A helical minibinder against a TrmB family regulator

An aromatic ring, that of a phenylalanine on one of the target's helices, marked the centre of the site. The target was a TrmB family transcriptional regulator from Lactobacillaceae, possibly a single domain of it, and the binder was a two-helix miniprotein of 94 residues. All structures and outcomes came from computation, and none was measured in the laboratory.

Target sequence: MLNQDIYSFIAESSEGVSVKEINAKFKEHSQGTISGLLNGMVNEQRIERPKRGFYKVTDQASLSKKGSPLEALLINARKLKTTLNYRNDKLSVEQLEDLVTGRRLLDDFIASLENEIKG

Starting binder: DEEEELEIIEEELEKELEEVEEMEEQIDELIEEVRARLRRRARGEERRGRGREAREEEERELERLLRFLLRIKGMINDLLKFVKFLLERLRRRS

Computed backbone of the complex, before any changes:
Amino acid sequence: MLNQDIYSFIAESSEGVSVKEINAKFKEHSQGTISGLLNGMVNEQRIERPKRGFYKVTDQASLSKKGSPLEALLINARKLKTTLNYRNDKLSVEQLEDLVTGRRLLDDFIASLENEIKG
Amino acid sequence: DEEEELEIIEEELEKELEEVEEMEEQIDELIEEVRARLRRRARGEERRGRGREAREEEERELERLLRFLLRIKGMINDLLKFVKFLLERLRRRS
């Protein structure tokens, strides 16, 4: 969808992008169509206009948007969980009891991240 | 061979410890970024022509995110202690 594509293009730059860059990237669409979508996203507080002819993702969307830092944490946590499960058949009974504790801690961490990302 | 398998497990736990430490660092960096944003707002440096309601909502979201990050920092610290505990038990076989 065009508005998602425009948003993603703006999000690629931490300092934002110019209207000229946006129009050049999406030149198959009219400037009126692009301008309307940009204004809509400003009204939704997904992007902001720091100066004339420029748009950037809002601080709220940048920090609470789940695409980079929180999602990276979640990916790492899920990777660790997979590694712990693989080791089960190589542990003693005492070590397996310790692993149950560690899995519970990791599951709680993952669930907290999932809930925050969902919203 | 039992001794070789224990060495492999130790190497894997050491790698996992590094991964947990990296996640803790990522959380700390996020905490500091959110705190920096809150400090700039307290000084009035984030003026964008936005209405008062929109600015107040952004501040509330930053404060909520900070509370969440502090909570998961506590969880990652518990996980860090647990992985260190596993390593110490493995190294102190008796």
């Amino acid at each position: 969808m065009l508005n998602q594509d425009i948003y993603s293009f703006i999000a690629e730059s931490s300092e934002g992008v110019s209207v000229k860059e946006i129009n050049a990237k999406f030149k198959e669409h009219s400037q009126g169509t692009i301008s309307g979508l940009l204004n809509g996203m400003v009204n939704e507080q997904r992007i902001e206009r720091p100066k004339r002819g420029f748009y950037k993702v809002t601080d709220q969307a940048s920090l609470s948007k789940k695409g980079s830092p929180l999602e990276a944490l979640l990916i790492n946590a899920r990777k660790l969980k997979t590694t712990l499960n693989y080791r089960n058949d190589k542990l003693s009974v005492e070590q397996l009891e310790d692993l149950v504790t560690g899995r519970r801690l990791l599951d709680d961490f993952i669930a907290s991240l999932e809930n925050e990302i969902k919203g | 061979d039992e001794e070789e398998e224990l060495e492999i497990i130790e190497e894997e736990l050491e790698k996992e410890l590094e991964e947990v430490e990296e996640m803790e660092e990522q959380i700390d960096e996020l905490i500091e970024e959110v705190r920096a944003r809150l400090r700039r707002r307290a000084r009035g440096e984030e003026r964008r022509g936005r209405g008062r309601e929109a600015r107040e909502e952004e501040e509330r979201e930053l404060e909520r995110l900070l509370r969440f990050l502090l909570r998961i920092k506590g969880m990652i610290n518990d996980l860090l202690k647990f992985v260190k505990f596993l390593l110490e038990r493995l190294r102190r076989r008796s």

That ring, Phe109, met the binder's Ile27, Ile72, Met75 and Ile76. Farther out, the binder formed salt bridges with target residues including Arg87, Glu94, Asp98 and Glu116. Each mutant was made from the running best and compared with it.

The L30Q mutant scored below the starting design. Leu30, on the binder's first helix, had rested against the target's Pro69, and the mutant could not be placed reliably. A polar amide was probably a poor partner for the nonpolar proline ring.

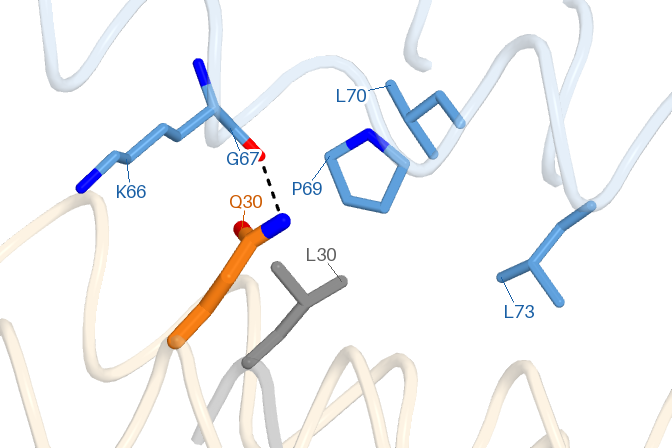
L30Q near the target's Pro69, Leu70 and Leu73, with the old side chain gray, the new one orange and target residues blue. In every panel, a dashed line is a polar contact in that particular model; the text follows the consensus of the predictions, so the two can differ.

Together, I27V, E46R, R50K and L79W scored far below the start, leaving no dependable pose. Ile27 had touched the target's Leu73 and Phe109, while Leu79, on the second helix, had grazed Leu80, Gly102, Leu105 and Leu106. In the binder's loop, Arg50 had paired with the target's Glu48 and Glu46 had no regular partner. Valine may have fallen short or tryptophan crowded the site, but the edits were not separated.

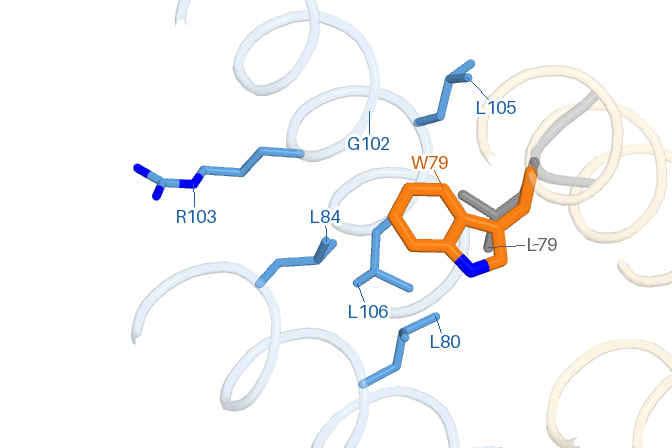
L79W laid onto the earlier pose, near the target's Leu80, Gly102, Leu105 and Leu106.

M75L alone also scored far below the start. Met75 had lain against the target's Phe109 and Ser112, and its replacement left the pose uncertain. Since both side chains are hydrophobic, the loss suggested a need for methionine's slender, flexible shape.

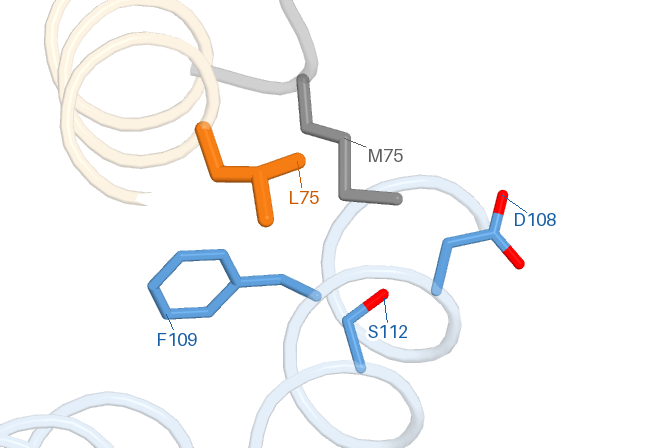
M75L beside the target's Asp108, Phe109 and Ser112.

A mutant carrying E19I, V20L, Q26D and I72F scored below the start and had no trustworthy placement. Glu19 and Val20 had only brushed the target's Leu80, whereas Gln26 had met Leu73 and Ile72 had met Phe109. A charge beside the leucine or a bulky ring beside the phenylalanine could each have been responsible.

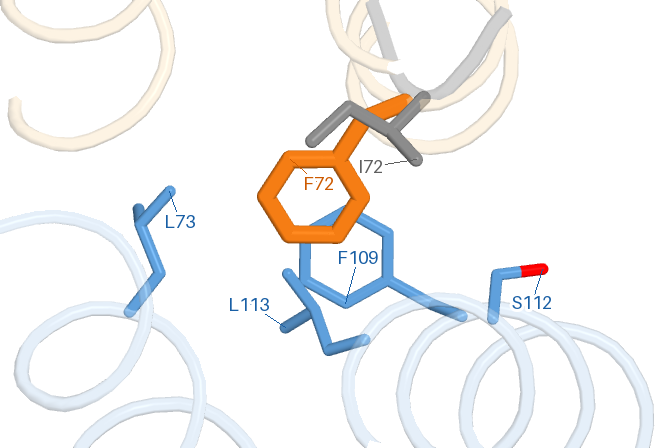
I72F laid onto the earlier pose, near the target's Leu73, Phe109, Ser112 and Leu113.

E12D with L79N scored far below the start, again without a settled pose. The first edit shortened an acid that had paired with the target's Arg87. The second put an amide among the target's leucines, where its hydrogen bonds would probably go unsatisfied.

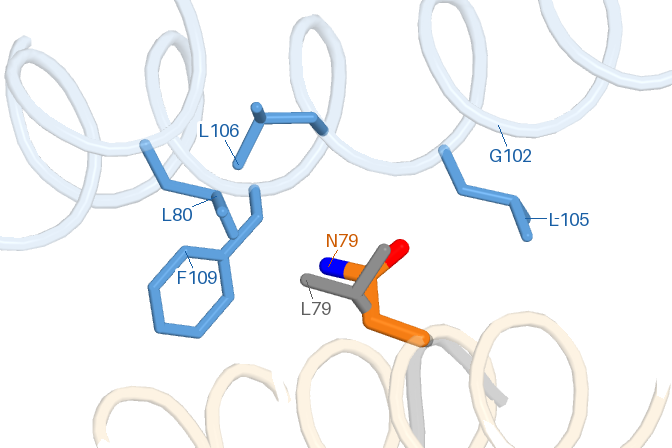
L79N laid onto the earlier pose, near the target's Leu80, Leu105, Leu106 and Phe109.

The pair I27K and D78E scored far below the start too, and its position was unresolved. Asp78 had only skimmed the target's Leu105, but Ile27 had sat against Leu73 and Phe109. Burying a lysine there seemed the likelier cost, although it was not tested alone.

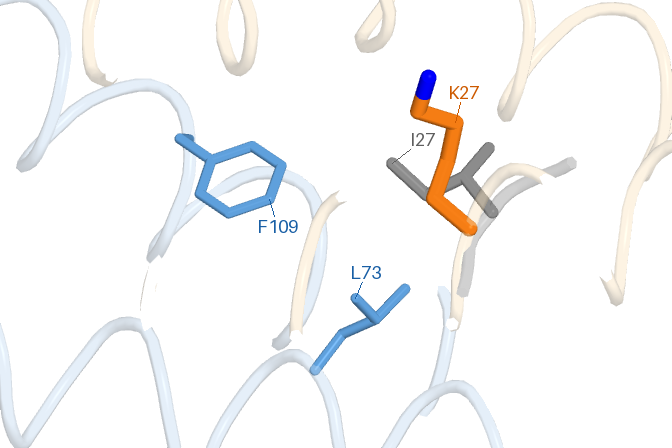
I27K beside the target's Leu73 and Phe109.

L13I with L90S scored above the start and became the running best. Neither leucine had held a lasting contact; Ile13 now grazed the target's Arg87, and Ser90 had no steady partner. Elsewhere, the binder's Leu30 reached Leu70 and its Arg47 paired with Glu48. Contacts at the edited positions did little to explain the gain.

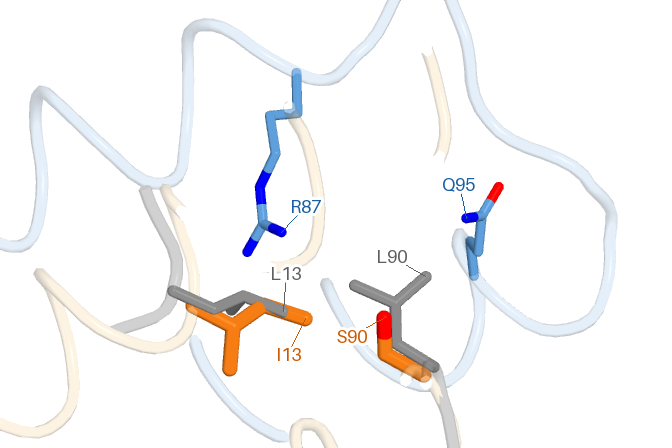
L13I and L90S with the target's Arg87 and Gln95.

Combining R47H, E58V, F68L and R93N gave a mutant that scored far below the running best and could not be positioned with confidence. Arg47 and Arg93 had formed salt bridges with the target's Glu48 and Glu94, and Phe68 had covered Leu70, Ser112, Leu113 and Glu116. Removing Glu58 from near the target's like-charged Glu48 evidently did not offset the other edits.

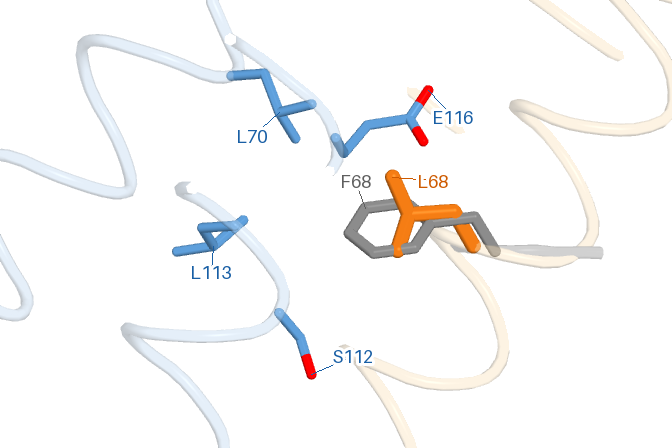
F68L laid onto the earlier pose, near the target's Leu70, Ser112, Leu113 and Glu116.

E16D, E33M, L65M and L86I scored above the running best and were all carried forward. Asp16 kept the target's Leu80 and the salt bridge to Arg87 but gave up Thr83 and Leu84. Met33 settled against Leu63, which glutamate had scarcely reached, while Met65 and Ile86 retained Leu63 and Asp98, respectively. The binder's Glu12 gained a bridge to Arg87, though its Leu30 and Arg37 lost contacts. Better nonpolar cover of Leu63 may have contributed.

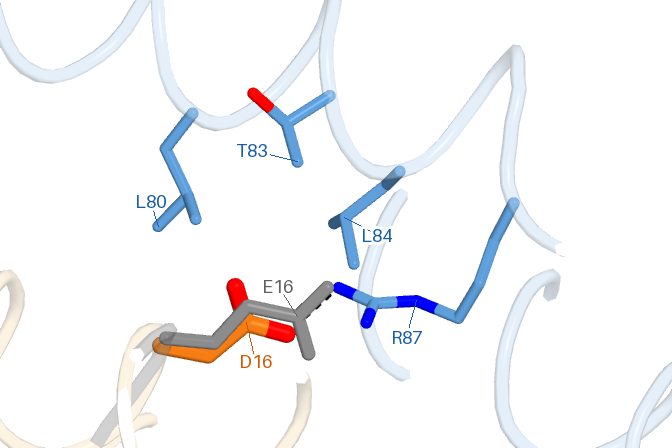
E16D beside the target's Leu80, Thr83, Leu84 and Arg87.

E22K scored level with the running best and was not kept. Neither side chain engaged the target consistently, which probably explained why reversing the charge mattered so little.

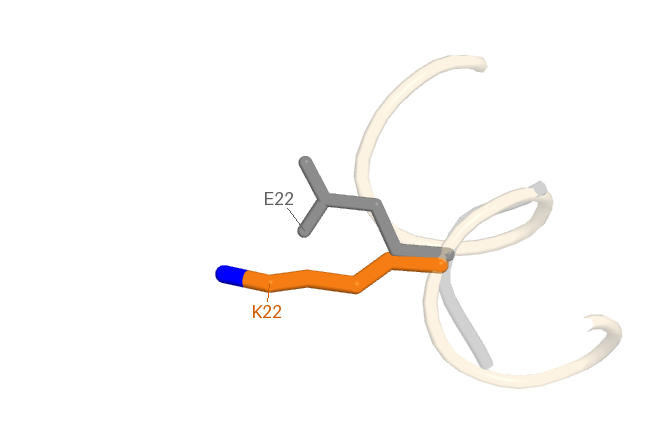
E22K, with the old binder laid onto the new pose and no target residue close enough to draw.

The mutant with Q26P, E58Y, M65R and F68N scored about even with the running best and was set aside. The pose shifted: position 26 moved from the target's Leu73 to Pro69, position 58 left Gln45, and position 65 traded Leu63 for a faint contact with Glu116. Asn68 hydrogen-bonded to Glu116 in place of the ring's broad contact. The first helix lost its bridges to Arg87 but gained Lys79, Leu84 and Tyr86 as partners. An aromatic residue at 68 was thus dispensable in this arrangement.

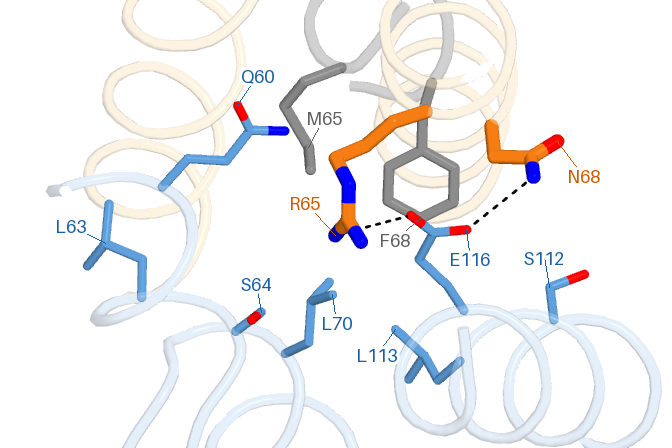
F68N and M65R near the target's Leu63, Leu70, Leu113 and Glu116.

E5A, L79R, R89K and R93K scored far below the running best, with no credible pose. Glu5 had hydrogen-bonded to the target's Asn88, both arginines had paired with Glu94, and Arg89 also with Asp98. Lysine preserved their charge, whereas Arg79 introduced one beside the target's Leu105, a plausible but unproven cause.

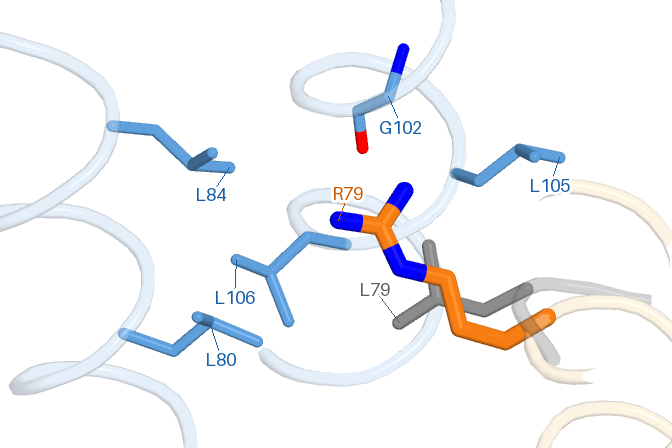
L79R laid onto the earlier pose, near the target's Leu80, Gly102, Leu105 and Leu106.

With E5Y, D16E, E57K and E58D, the mutant scored on a par with the running best, which stayed in place. Tyr5 exchanged the hydrogen bond to the target's Asn88 for contact with Lys90, and Glu16 regained Leu84. Lys57 still touched Gln45, but Asp58 left it and approached the acidic Glu48, and the binder's Glu12 lost its bridge to Arg87. Gains and losses may have cancelled.

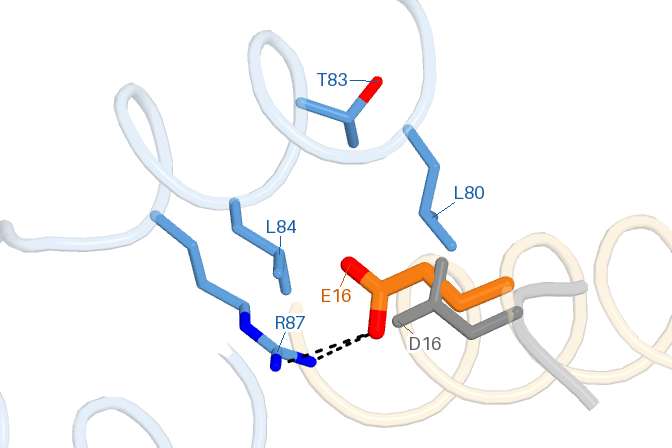
D16E beside the target's Leu80, Thr83, Leu84 and Arg87.

F68L, R71H, L79M and R93Q together scored far below the running best and left the placement in doubt. The edits altered the ring over the target's Leu70 and Leu113, a hydrogen-bond donor to Ser112, the leucine against Leu105 and a salt bridge to Glu94. No single cause could be assigned.

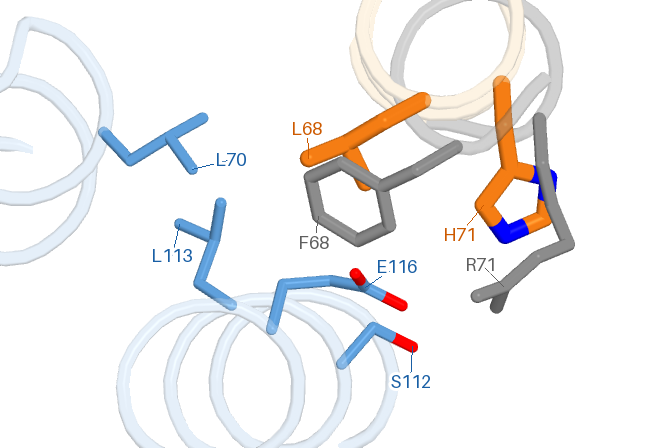
F68L and R71H near the target's Leu70, Ser112, Leu113 and Glu116.

The single edit F82K scored far above the running best and replaced it. Phe82 had lain across the target's Asp98, Thr101, Gly102 and Leu105. Lysine kept the first two contacts and added a salt bridge to Asp98, suggesting that this spot rewarded a complementary charge more than nonpolar area. The binder's first helix also gained contacts with Tyr86 and Lys90 while releasing Arg87.

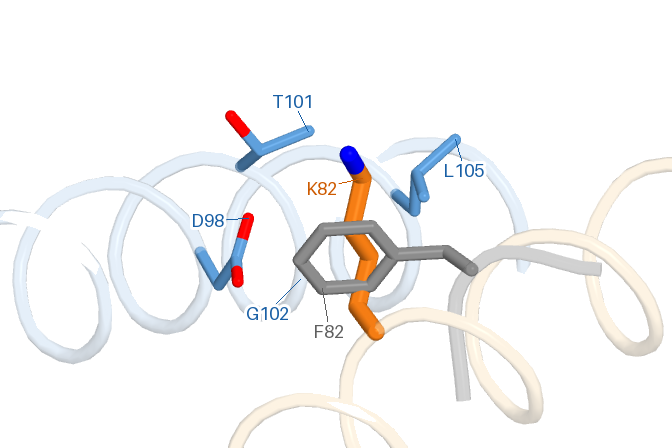
F82K beside the target's Asp98, Thr101, Gly102 and Leu105.

L6M scored much the same as the running best and was not retained. Methionine leaned on the target's Lys90 as leucine had, so either nonpolar chain seemed adequate. A new contact between the binder's Leu62 and the target's Asp59 brought no clear benefit.

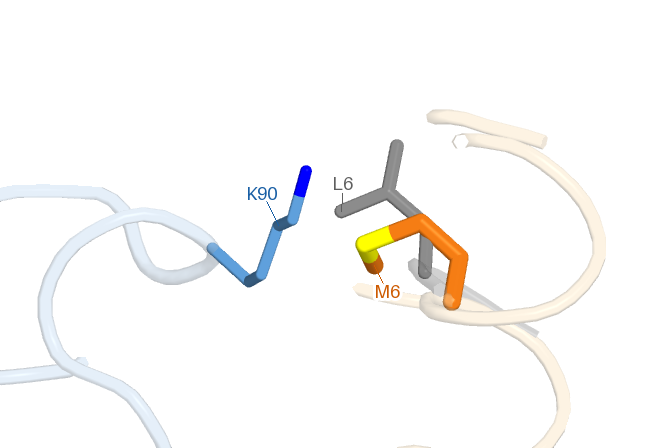
L6M beside the target's Lys90.

E58Y with L79P scored far below the running best and yielded no reliable pose. Glu58 had hardly reached the target's Gln60, while Leu79 had fitted against Gly102 and Leu106. E58Y had been tolerated in an earlier combination, so suspicion fell on proline, which would both remove the leucine's contacts and disturb the helix.

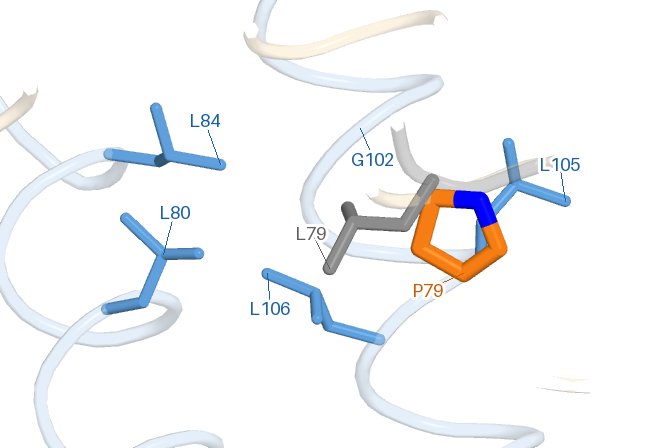
L79P near the target's Leu80, Gly102, Leu105 and Leu106.

The best design overall carried L13I, E16D, E33M, L65M, F82K, L86I and L90S. It scored far above the start, and its interface was predicted with confidence.

Final binder: DEEEELEIIEEEIEKDLEEVEEMEEQIDELIEMVRARLRRRARGEERRGRGREAREEEERELERMLRFLLRIKGMINDLLKKVKFILERSRRRS

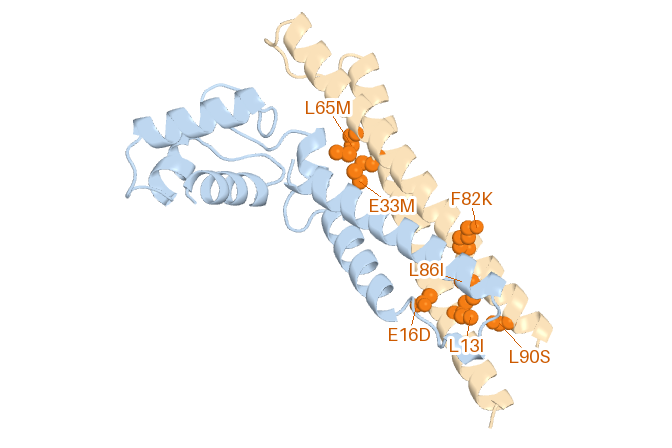
The final complex, with the target pale blue, the binder pale orange and side chains that differ from the start as orange spheres.

The predictions favored a nonpolar centre, with the binder's Ile27, Ile72, Met75 and Ile76 around the target's Phe109, Met23 on Leu73, Leu30 on Pro69 and Leu79 against Gly102 and Leu106. The binder's Met65 and Phe68 extended this cover over Leu70, though a shifted pose managed without them. At the acidic margins, the models favored basic binder residues: above all Lys82 for Asp98, along with Arg89 for Glu94 and Asp98, and Arg64 for Glu116. The binder's Asp16 supplied hydrogen bonds to Thr83 and Tyr86, and its Ser90 and Arg93 to Gln95. The clearest edits to avoid were branched leucine at 75 and polar glutamine at 30. Replacing Ile27 or Leu79 also looked unfavorable, since every such mutant scored far below the running best, although each carried other edits as well.